Shaping a Minibinder for a DUF1653 Domain

How does a small helical protein grip a surface that mixes aromatic rings, charges of both signs and exposed backbone? Rings favor burial, while polar groups need new partners when they give up water. That is the problem posed by this site on a DUF1653 domain-containing protein.

The target sequence: MSPTKFKPGDKVRCVGSRGYLFTTGKVYVVEKYIPETHHEHFTWPDYVSVVDDAGRRVECHASRFVRA

The starting minibinder, 84 residues long: SKELKKEFFKLLKQMRKLSSSAKRELISEFRKEFPKAVAGTKVAESGSDEGTEILLRKVLIKYKNSPSGMRKLLSVLRRVIKNH

Co-folded model of the target and the binder:
């Protein structure tokens, strides 16, 4: 089982907004977290689901956030 | 099978080298061909590796034990990569 970086309900600060309606420095709440997964010769990075600045639930790399 | 896994890994490497427009097309193809796997999943529309890989992961999780689903996935990957 891969380590769990975030969990639902965690407050996180955006450090990378490119391509998403996020504001760098703004705090968001994690809705879902999918941990890093290793398959044979491929690694899936970890993902989060958050509500963006337009109120839409979106998915992105967890690396866009740090714990706030 | 061994041959399908080898081809899949090769196509993943090639997918990462696609232009942004090709990646946007791939996202569109995932939504069209695998609606049950990717329904309701919103990702960046910029044609990044991030968006394509999030959707690809969802398709794989849903169809990993479906040979017909996996063949369809490979067909979609081959088509987009070949056309770009």
């Amino acid at each position: 089982m891969s380590p769990t970086k975030f969990k639902p309900g965690d407050k996180v600060r955006c450090v990378g907004s490119r391509g998403y309606l996020f504001t760098t420095g703004k705090v968001y709440v994690v809705e879902k977290y999918i941990p890093e997964t290793h398959h044979e010769h491929f690694t899936w990075p970890d993902y989060v689901s958050v509500v963006d600045d337009a109120g839409r639930r979106v998915e992105c790399h967890a690396s866009r956030f740090v714990r706030a | 099978s061994k041959e399908l896994k080898k081809e899949f890994f090769k196509l993943l490497k090639q997918m990462r080298k696609l232009s942004s427009s090709a990646k946007r097309e791939l996202i569109s193809e995932f939504r069209k061909e695998f609606p049950k796997a990717v329904a309701g999943t919103k990702v960046a529309e910029s044609g990044s590796d991030e968006g394509t890989e999030i959707l690809l992961r969802k398709v794989l999780i849903k169809y990993k034990n479906s040979p017909s689903g996996m063949r369809k996935l490979l067909s979609v990957l081959r088509r987009v990569i070949k056309n770009h």

The binder meets the target with its first helix, its third helix and a loop. Each step makes substitutions in the working design, the best variant so far. All structures and binding effects here are inferred by computation, not observed in experiments.

What happens to affinity for the target when R16->K is introduced into the binder's first helix?

Prediction: Affinity holds about steady. Lysine rests against target F42 as arginine does, and both offer a long aliphatic stem, which probably makes them interchangeable here. The working design keeps R16.

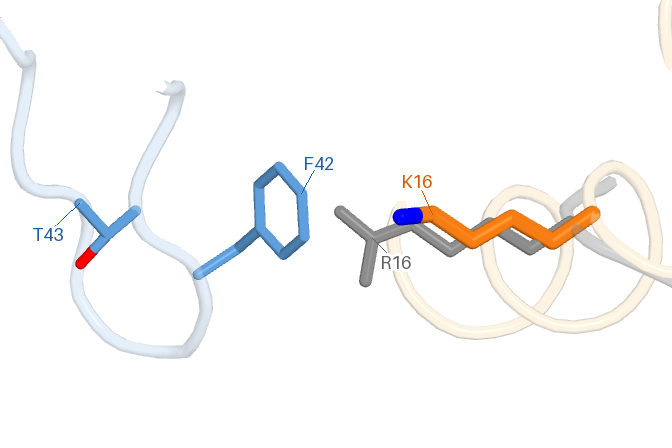
R16->K beside target F42 and T43, with the old side chain in gray, the new one in orange and target residues in blue. Each close-up shows one of several predicted models, with close polar atoms joined by dashes; only those that persist from model to model count as bonds in the text.

Would V43->F with A44->F, both in the loop, be a step backward for this binder?

Prediction: No, more like standing still. Position 43 stays at the margin of the interface. F44 lies against target G19 and Y20 as alanine does, but lacks the backbone hydrogen bond to Y20. New first-helix contacts with target H41 and W44 may offset that loss. Neither substitution is kept.

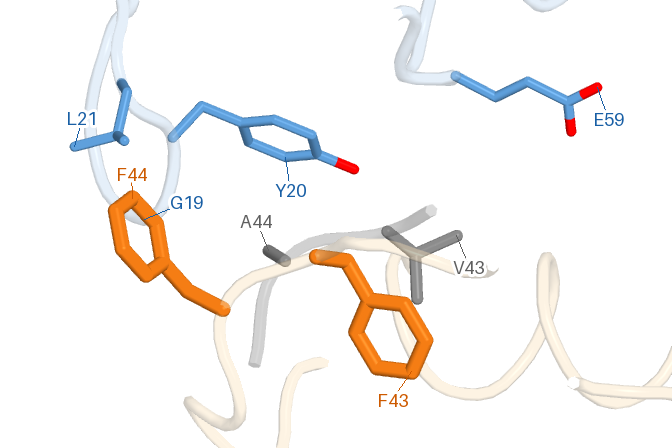
V43->F and A44->F near target G19, Y20, L21 and E59.

What is the expected affinity change for the variant with F9->Y and E45->R?

Prediction: None to speak of. In the first helix, Y9 settles against target H41 and F42, where phenylalanine only grazes F42. In the loop, R45 brings a positive charge close to target R56. A gain and a repulsion may cancel, or neither may matter. The working design is unchanged.

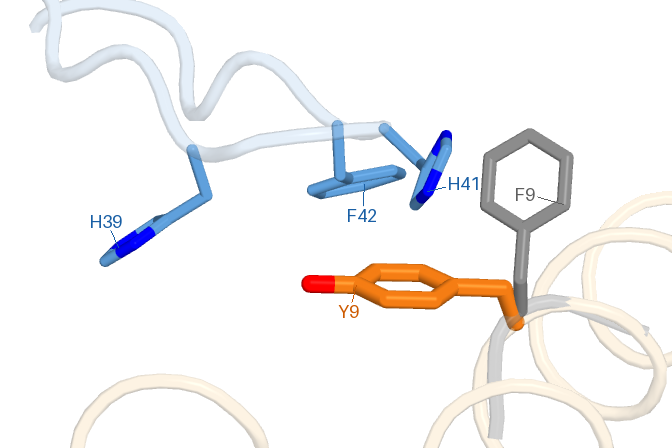
F9->Y with target H39, H41 and F42.

What's the likely effect of E53->N in the third helix?

Prediction: Likely a gain in binding. Glutamate only brushes target F42, W44 and Y47, whereas asparagine sits against W44. A neutral amide is plausibly cheaper than a carboxylate to shield from water among these rings. N53 joins the working design.

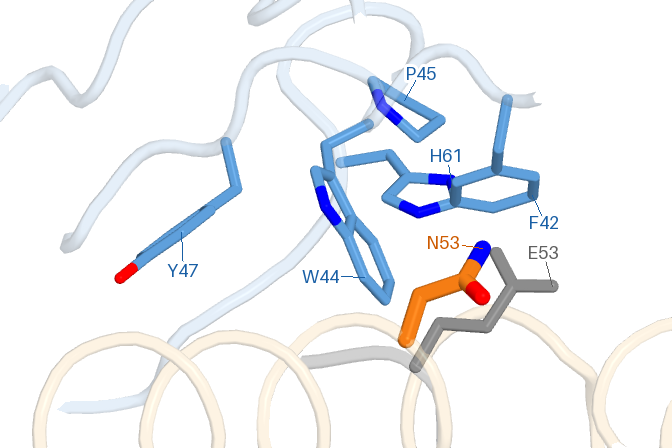
E53->N among target F42, W44, P45, Y47 and H61.

What happens to affinity when F8->Y and N53->W are introduced together?

Prediction: Affinity falls. W53 reaches both F42 and W44 of the target, but in the first helix Y8 gives up a faint touch on W44, and binder R16 leaves F42. The indole may crowd that helix, though either substitution could be responsible. Both are dropped.

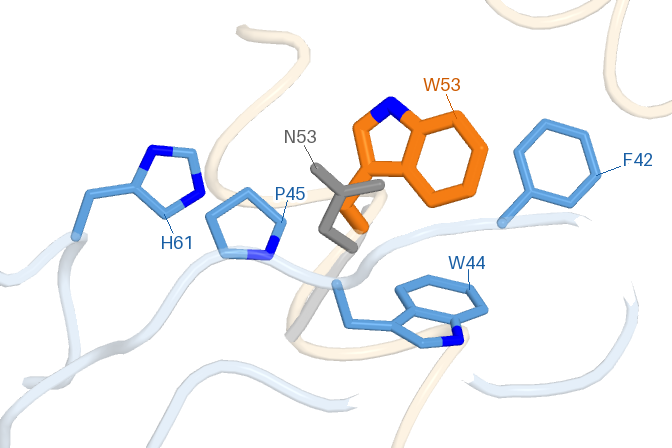
N53->W with target F42, W44, P45 and H61.

Would L56->A with L60->Y, both in the third helix, set this binder back?

Prediction: No, it is a step forward. Both positions still contact target W44. Binder F9 and L12 now reach that ring too, and F9 also meets target H39. Redistributing bulk may let the two helices fit around the tryptophan more closely. The pair shares the credit and is carried forward.

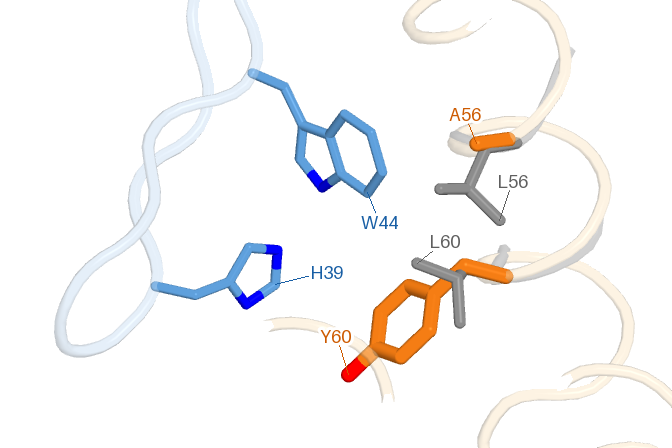
L56->A and L60->Y beside target H39 and W44.

What is the expected affinity change for the E50->S variant?

Prediction: A large decrease. From the third helix, E50 nestles against target Y20, C60 and H61, hydrogen-bonds to the H61 backbone and forms a salt bridge with target R64. Serine still bonds to H61 but loses C60 and R64, suggesting that a hydrogen bond cannot replace glutamate's charge and reach. E50 stays.

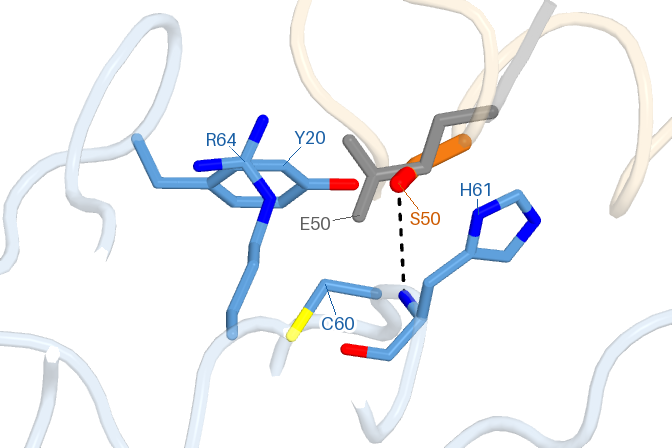
E50->S with target Y20, C60, H61 and R64.

What's the likely effect of L12->K in the first helix?

Prediction: Likely a loss in binding. Lysine touches target F42 and W44 just as leucine does, but probably pays to bring its charge into that nonpolar patch. Binder K13 also loses its hydrogen bond to the backbone of target H41, and binder R16 slips off F42. L12 stays.

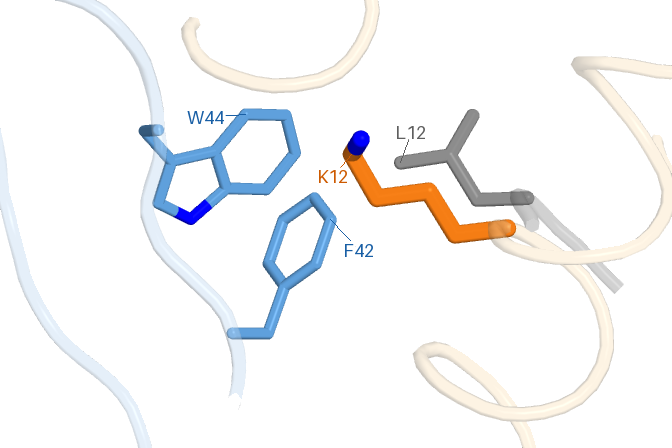
L12->K beside target F42 and W44.

What happens to affinity when R57->T is introduced into the third helix?

Prediction: Affinity falls sharply. Arginine lies along target W44 and Y47 and hydrogen-bonds to target T37 and the backbone of P35. Threonine keeps the ring contacts but makes neither bond, presumably because it is too short. The substitution is rejected.

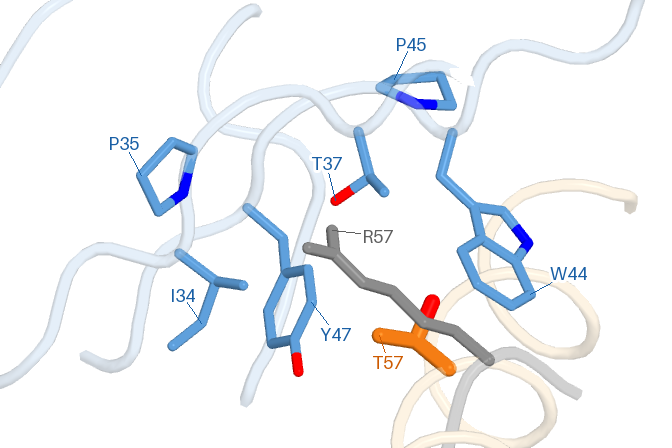
R57->T with target P35, T37, W44 and Y47.

Would R57->S be a step backward?

Prediction: Yes, binding worsens. Serine loses the same hydrogen bonds and also lets go of target Y47, keeping only W44. This again points to the value of arginine's long reach and polar tip, although the contacts do not explain why serine costs less than threonine. R57 stays.

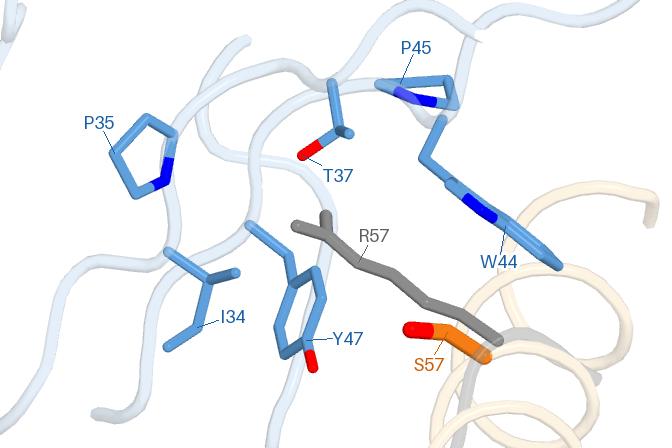
R57->S with target P35, T37, W44 and Y47.

What is the expected affinity change when F9->L accompanies R57->L?

Prediction: A large decrease. L57 touches target W44 but has no side-chain donor for P35 or T37. L9 keeps target F42 while losing H39 and W44, and binder K13 and R16 lose their hold on F42. Both helices appear to suffer, so the cost cannot be assigned to one substitution. Neither is kept.

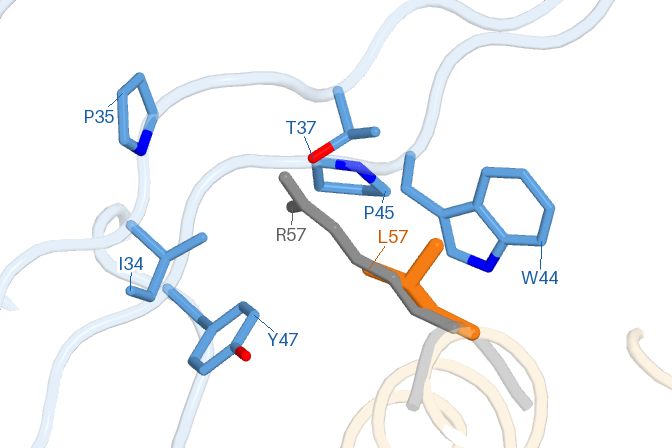
R57->L with target P35, T37, W44 and Y47.

What's the likely effect of T52->I with N53->E in the third helix?

Prediction: Likely weaker binding. Position 52 makes no lasting target contact with either side chain. E53 gains a backbone hydrogen bond with target W44, yet binder A56 loses that ring and binder I54 loses target H61. This fits the earlier preference for asparagine over glutamate, though I52 may contribute. The working design is unchanged.

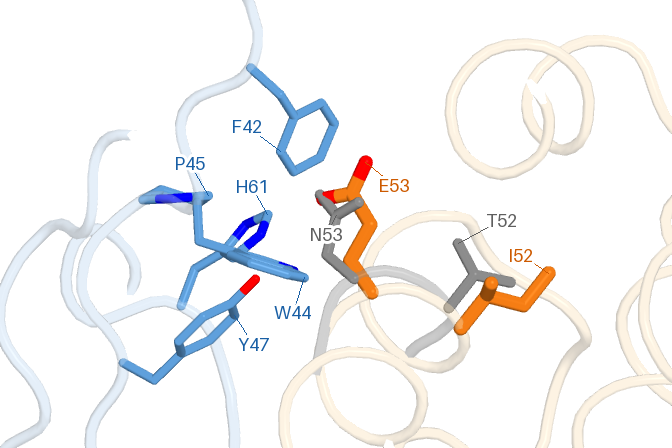
T52->I and N53->E shown with target F42, W44, Y47 and H61.

What happens to affinity when E50->Y is introduced?

Prediction: Affinity falls steeply. The variant cannot be placed reliably on the target, so its contacts are unknown. Tyrosine, like serine, lacks the negative charge that pairs with target R64, and its bulk may fit poorly as well. E50 is retained.

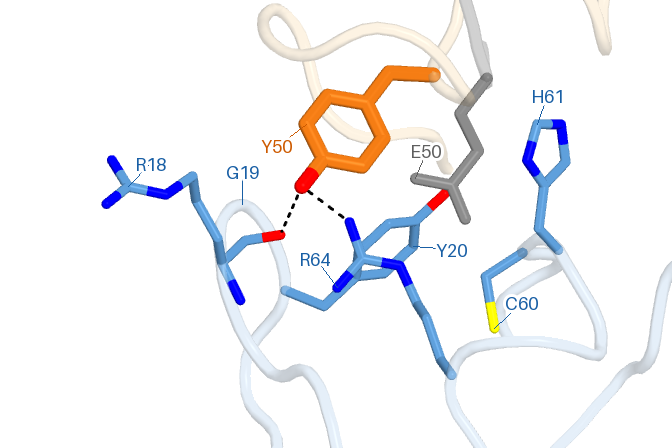
E50->Y shown with target Y20, C60, H61 and R64.

Would S46->D in the loop, with I61->E in the third helix, be a step backward?

Prediction: No, a step forward. Serine has no stable target partner, whereas D46 forms a salt bridge with target R18 and rests against G19. Binder R57 adds a hydrogen bond to the backbone of target P45. Binder position 61 stays off the interface, so the new charge pair is the likelier cause, though it is not tested alone. Both substitutions enter the working design.

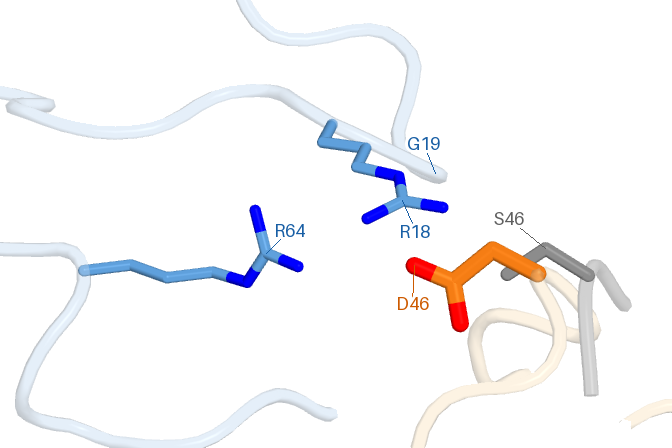
S46->D with target R18, G19 and R64.

What is the expected affinity change for the variant with R16->W and A44->F?

Prediction: A decrease. W16 only skims target F42, which arginine rests against. F44 keeps alanine's contacts and adds target R18, while binder D46 loses its salt bridge to that residue. The ring may displace the aspartate, a cost that could not arise when F44 appeared alongside S46, but W16 may share the blame. Both are set aside.

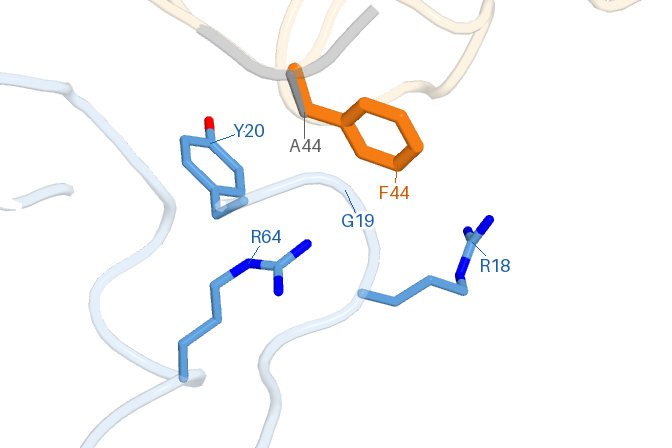
A44->F with target R18, G19, Y20 and R64.

What's the likely effect of V43->Y in the loop?

Prediction: Likely a large loss in binding. Like valine, tyrosine hardly meets the target, but its neighbors suffer: binder T41 leaves target E59, and binder K42 loses its backbone hydrogen bond to the E59 backbone. The loop may shift out of position. Bulk alone is an incomplete explanation, since F43 is tolerated alongside F44 in an earlier variant. V43 stays.

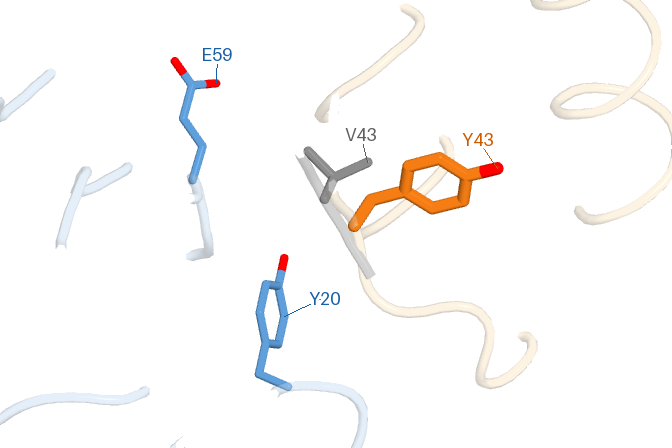
V43->Y near target Y20 and E59.

The best design of the series carries S46->D, E53->N, L56->A, L60->Y and I61->E. It is predicted to bind far better than the start, and its interface is modelled with confidence.

Its sequence: SKELKKEFFKLLKQMRKLSSSAKRELISEFRKEFPKAVAGTKVAEDGSDEGTNILARKVYEKYKNSPSGMRKLLSVLRRVIKNH

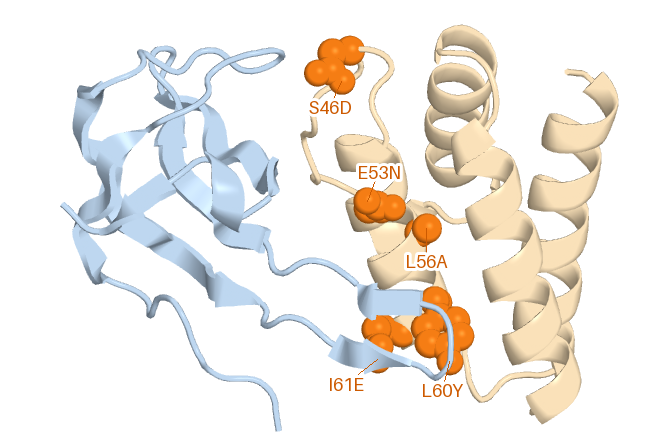
The whole final complex, with the target in pale blue, the binder in pale orange and side chains that differ from the start as orange spheres.

What, then, does this target want? The predictions favor two polar anchors on the binder's third helix: glutamate at 50, facing target R64 and the H61 backbone, and arginine at 57, reaching past target W44 and Y47 to T37 and nearby backbone. Around target F42 and W44, they favor nonpolar packing from binder F9 and L12, the small and aromatic pairing of A56 and Y60, and a compact, neutral asparagine at 53. Arginine or lysine serves at binder position 16.

In the loop, the predictions favor preserving the backbone pairing of binder K42 with target E59 and, probably, offering aspartate at 46 to target R18. They argue against replacing either anchor, placing lysine at 12 or glutamate at 53, and putting tyrosine at 43, where even a side chain at the margin can disturb its neighbors' contacts.